Q: What is the target?

A: Phosphoribosyl-ATP pyrophosphatase from Cutibacterium acnes, an enzyme of histidine biosynthesis. The binder is a nanobody, numbered sequentially along its chain.

Q: The target sequence is: MSKTFEELFAELAIKSQTRPAGSGTVEELDRGVHAIGKKIVEEASEVWMAAEHEGNERLAEEICQEIYHLQVMMIKQGLSLDDVYKHL

The starting nanobody is: QVQLVESGGGPVEAGGSLRLSCAASGRTSDILVIAWFRQAPGKEREFLSVLGWSSDSTSIADSVKGRFTMSRDPAKITVYLQMNGLKPEDTAVYYCAAFTKGAYFSPRLSLDDLDWGQGTQVTVSS

Where is the site?

A: On the target's helical stretches E6 to T18 and Q77 to Y85, with adjoining loop residues. All structures and binding effects here are model predictions, not experimental findings. Each step edits the template, the best binder so far, and the residues an edited position touches are the target's.

Q: In CDR3, Y104 packs against L81 and Y85, and S110 grazes Q17. My budget only covers improved binding. Does Y104L/S110T qualify?

A: It doesn't; predicted binding goes down. T110 still grazes Q17, while L104 keeps L81 but loses Y85, suggesting that leucine covers this patch less well than a ring.

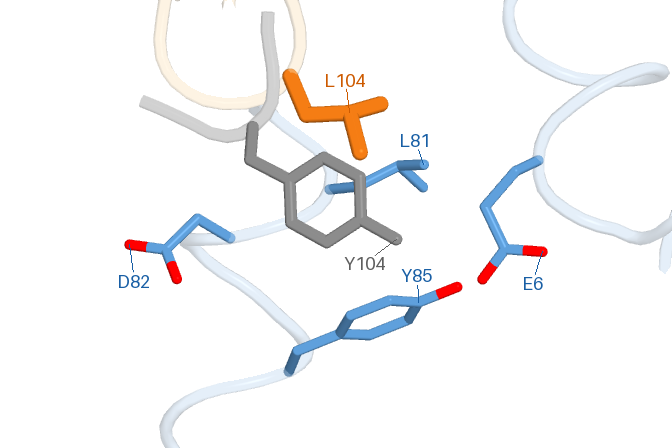
Y104L near target E6, L81, D82 and Y85, with the old side chain gray, the new orange and target residues blue. Only one of the repeated predictions is pictured each time, with dashes for its possible hydrogen bonds; only those that persist from model to model count as bonds in the text.

Q: K101 has no steady contact, and Y104 lies against L81 and Y85. Does K101R/Y104L push affinity up or down?

A: Down, in the prediction. R101 gains a salt bridge with E6, but L104 again loses Y85, making the shared edit the likelier cause.

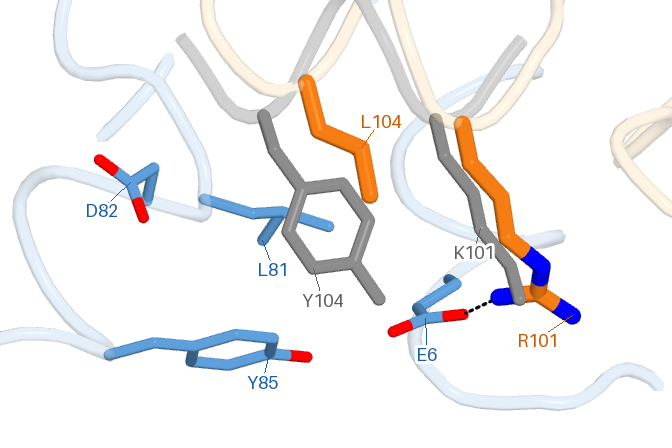
K101R/Y104L near target E6, L81, D82 and Y85.

Q: V50 in CDR2 touches E11, and F99 in CDR3 touches F9 and A10. Say we engineer in V50L/F99Y. Gain, loss or no real change?

A: No real change is predicted, so the template stays. L50 keeps E11, and Y99 keeps only A10. A new hydrogen bond from binder S59 to E11 may compensate.

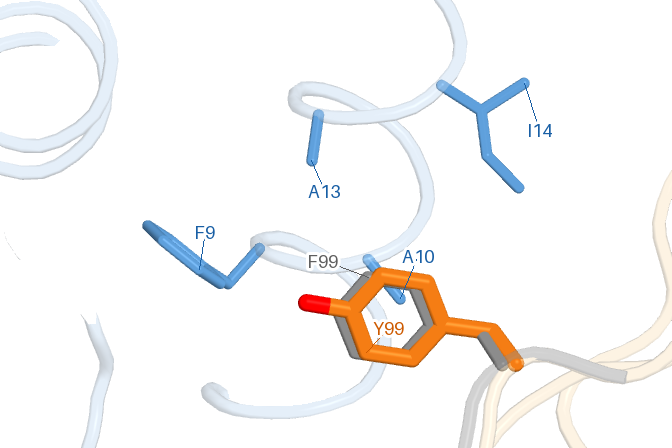
F99Y near target F9, A10, A13 and I14.

Q: L32 in CDR1 rests on E6; S55 in CDR2 touches M1 and hydrogen-bonds to E7. Does L32W/S55V retain, exceed or fall short of the template's binding?

A: It is predicted to fall short, with no reliable placement on the target. Tryptophan's bulk or the lost serine hydroxyl could be responsible.

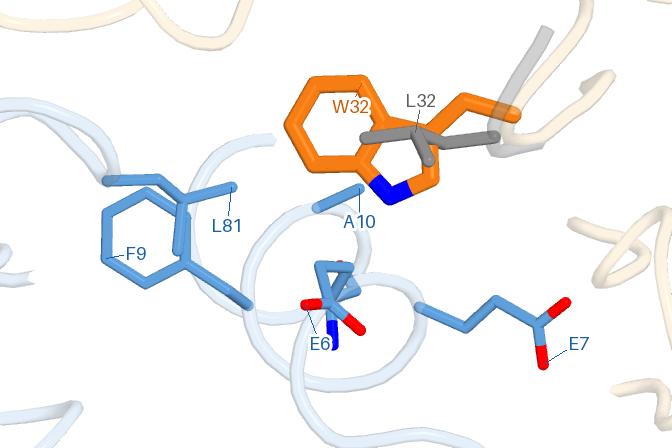
L32W near target E6, E7, F9, A10 and L81.

Q: S55 bonds to E7, and R108 in CDR3 brushes G78. Would I regret ordering S55D/R108D?

A: Probably; predicted binding gets far worse, and the pose is uncertain. Added negative charge may be repelled by this acidic site.

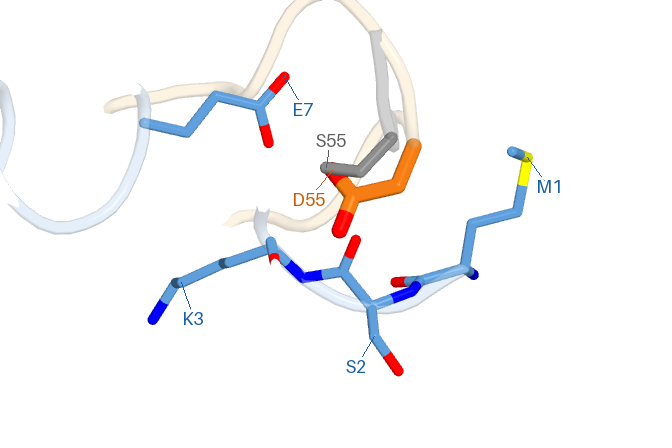
S55D, laid onto the earlier design's pose, near target M1, S2, K3 and E7.

Q: In CDR3, G102 has no steady contact, F105 packs against D82, and S106 skims S80. What happens with G102S/F105R/S106I?

A: Predicted binding improves, and this becomes the template. The new side chains touch little, but binder Y104 gains a backbone hydrogen bond with L81, and binder R108 bonds to the Q77 and G78 backbones. The loop may sit better, with arginine suiting nearby D82, though no single edit can be credited.

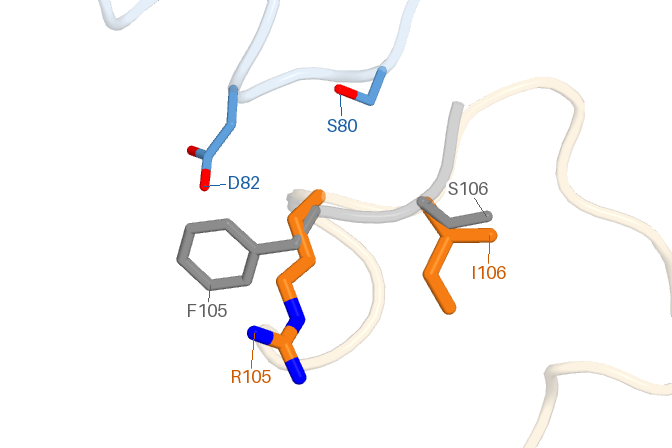
F105R/S106I near target S80 and D82.

Q: I34 in CDR1 has no steady contact, G52 in CDR2 grazes E7, and I106 grazes S80. Does I34L/G52L/I106S qualify as an improvement?

A: It doesn't; predicted binding drops sharply. With no dependable pose, contacts cannot explain why.

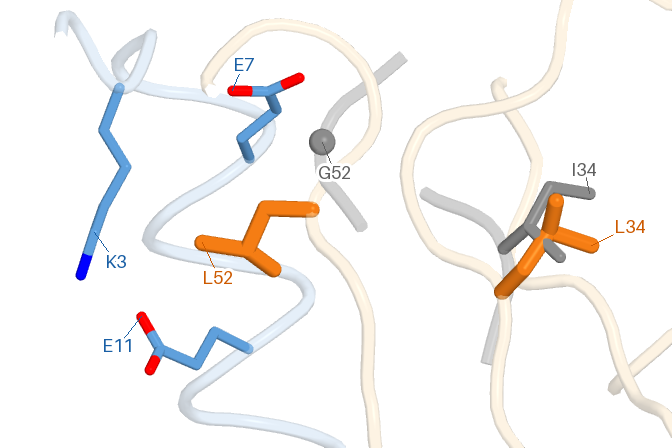
I34L/G52L near target K3, E7 and E11.

Q: G52 only brushes E7, as L109 in CDR3 does Q17. Does G52L/L109F push affinity up or down?

A: Up, by prediction, and both edits enter the template. L52 packs against K3 and E11. F109 covers A13, I14 and Q17, and its backbone hydrogen-bonds to Q17. The larger side chains seem to fill spare room along the helix, so G52L alone probably doesn't explain the previous drop.

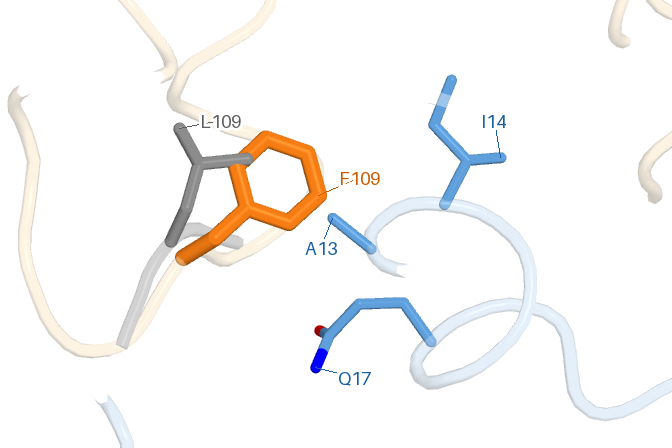
L109F near target A13, I14 and Q17.

Q: K101 still lacks a steady partner, and S110 skims Q17. Is K101R/S110T a gain, a loss or neither?

A: Neither, as modelled, so the template stands. R101 makes no salt bridge this time, and T110 only skims Q17. Both look peripheral, which further implicates Y104L in the early losses.

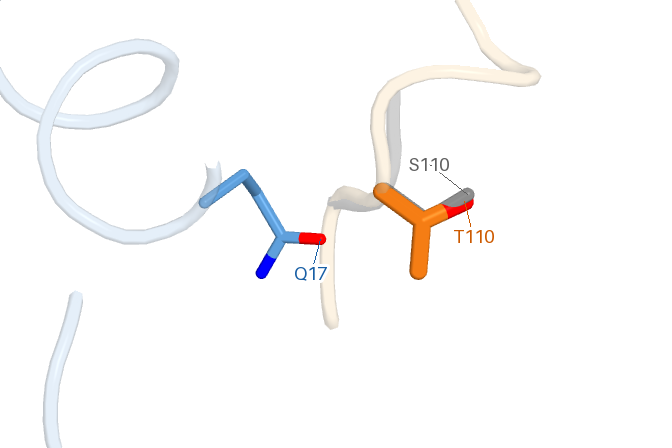
S110T near target Q17.

Q: R105 now forms a salt bridge with D82, and F109 covers A13, I14 and Q17. Does R105F/F109L retain, exceed or fall short of the template's binding?

A: It falls far short in the prediction. F105 touches D82 without pairing charges, and L109 hardly reaches Q17. Both losses plausibly matter, but their shares are unknown.

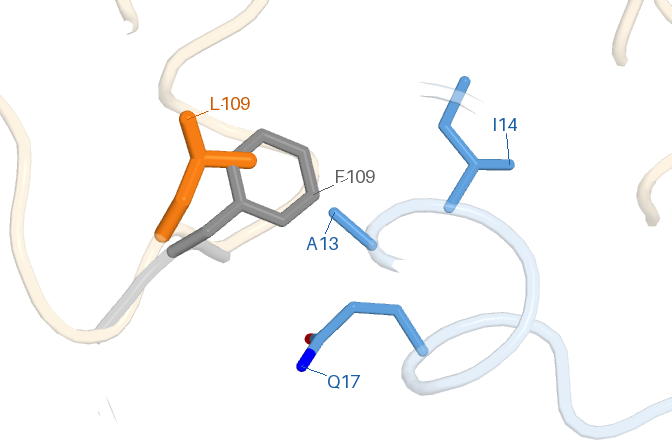
F109L near target A13, I14 and Q17.

Q: F99 spans F9, A10, A13 and I14, and L114 in CDR3 also meets I14. Would I regret F99M/L114D?

A: Probably; predicted binding is much weaker, with no trustworthy pose. A flexible chain and a charge likely make poor cover for this hydrophobic strip.

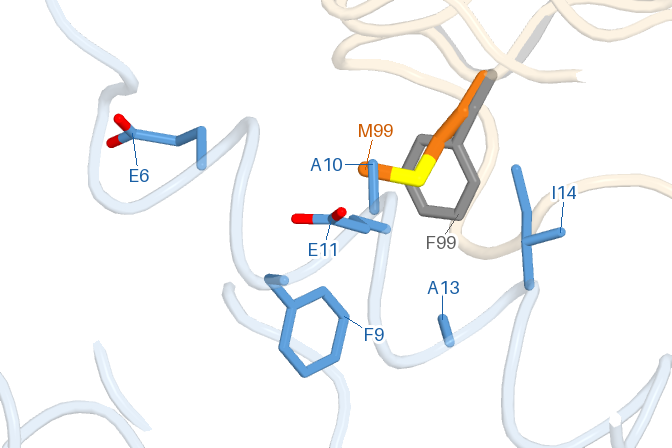
F99M, laid onto the earlier design's pose, near target F9, A10, A13 and I14.

Q: L32 lies against E6 and E7, and F99 against that strip. What happens with L32N/F99V?

A: Predicted binding gets much weaker. N32 hydrogen-bonds to the E6 backbone, but V99 reaches only A10, and the binder's salt bridge to D82 disappears. Valine is probably too small here.

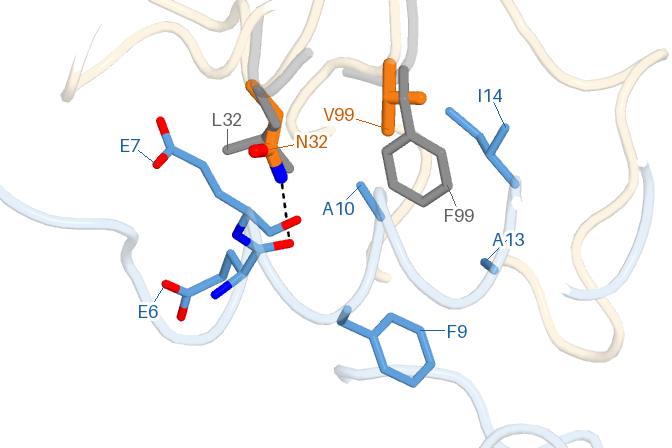
L32N/F99V near target E6, E7, F9, A10, A13 and I14.

Q: L32 touches E6 and E7; Y104 touches E6, F9 and L81; P107 in CDR3 grazes G78, S80 and D83. Does L32Y/Y104W/P107V earn a place in my budget?

A: No; computed binding falls steeply. Y32 and V107 keep similar contacts, while W104 trades F9 for Y85. Binder F99 and L114 both lose I14, so added bulk or the lost proline may shift CDR3.

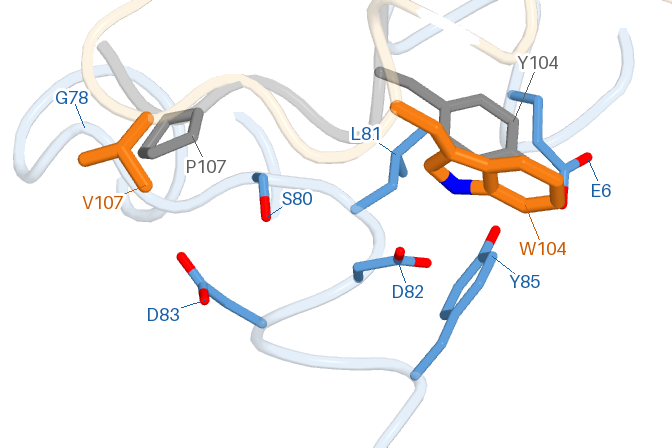
Y104W/P107V near target E6, G78, S80, L81, D82 and Y85.

Q: In CDR2, L52 meets K3 and E11, S54 hydrogen-bonds to E7, and S55 now skims M1 through K3. Does L52N/S54E/S55Q move affinity up or down?

A: Far down, by prediction. N52 bonds to E11 and Q55 packs against S2 and K3, but E54 replaces a hydroxyl bond to E7 with a like charge, a plausible source of repulsion.

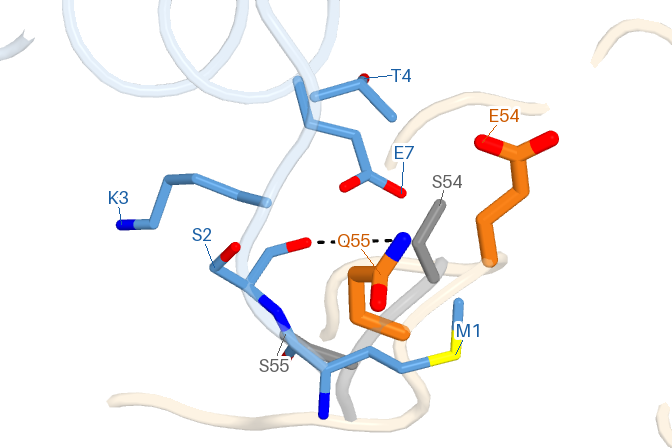
S54E/S55Q near target M1, S2, K3 and E7.

Q: S54 bonds to E7, S55 brushes M1 through K3, and Y104 touches E6, F9 and L81. Gain, loss or no change for S54F/S55Y/Y104W?

A: A large predicted loss. Both CDR2 rings pack against M1 and W104 bonds to D82, yet the serine's side-chain bond to E7 goes, and W104 again misses F9. The added contacts apparently cannot replace those.

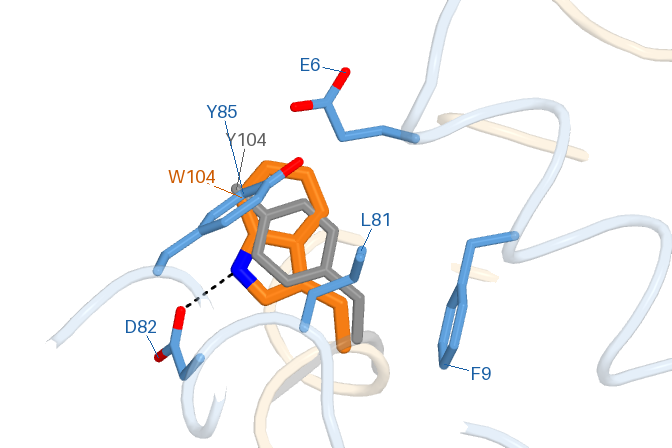
Y104W near target E6, F9, L81, D82 and Y85.

Q: F99 covers the hydrophobic strip, and R108 bonds to the Q77 and G78 backbones. Does F99N/R108E retain, exceed or fall short of the template's binding?

A: It is predicted to fall far short, without a credible pose. Asparagine likely suits the strip poorly, and glutamate cannot donate hydrogen bonds as arginine does.

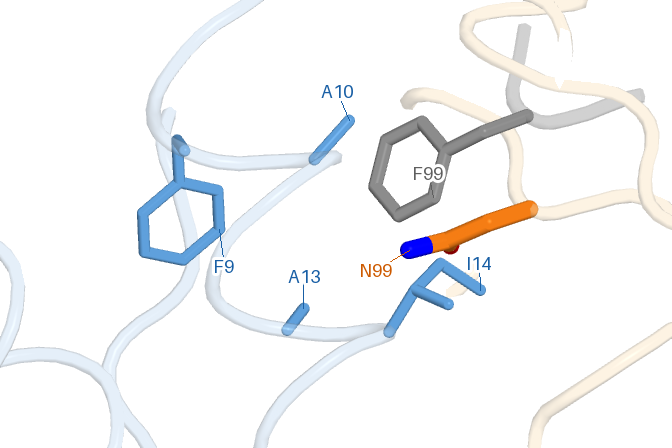
F99N near target F9, A10, A13 and I14.

Q: Which design is best overall?

A: The one carrying G52L/G102S/F105R/S106I/L109F, predicted to bind far better than the start, with moderate confidence in its interface.

Its sequence is: QVQLVESGGGPVEAGGSLRLSCAASGRTSDILVIAWFRQAPGKEREFLSVLLWSSDSTSIADSVKGRFTMSRDPAKITVYLQMNGLKPEDTAVYYCAAFTKSAYRIPRFSLDDLDWGQGTQVTVSS

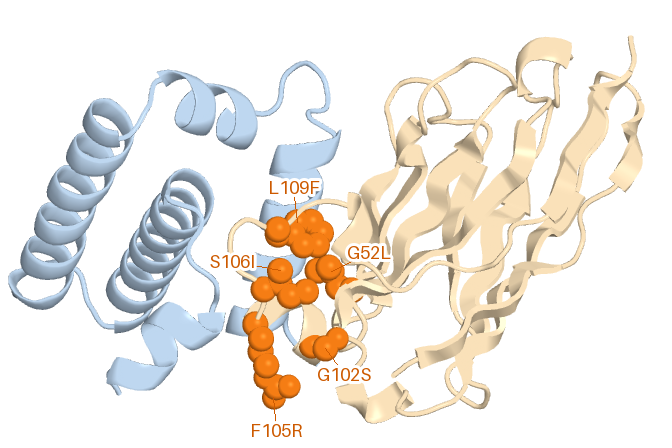
The final complex, target pale blue and binder pale orange, with side chains differing from the start as orange spheres.

Q: What does this target want from a binder?

A: The predictions favor hydrophobic cover over target F9, A10, A13 and I14, from aromatic rings at binder 99 and 109 and leucine at 114. They favor binder Y104 against L81, R105 beside D82, and R108 bonding to the Q77 and G78 backbones. In CDR2, they favor L52 against K3 and E11, and S54 bonding to E7.

They disfavor acids at binder 54, 55, 108 or 114, nonaromatic residues at 99, and leucine or tryptophan at 104. These edits all came in combinations, so each position's lesson remains an inference.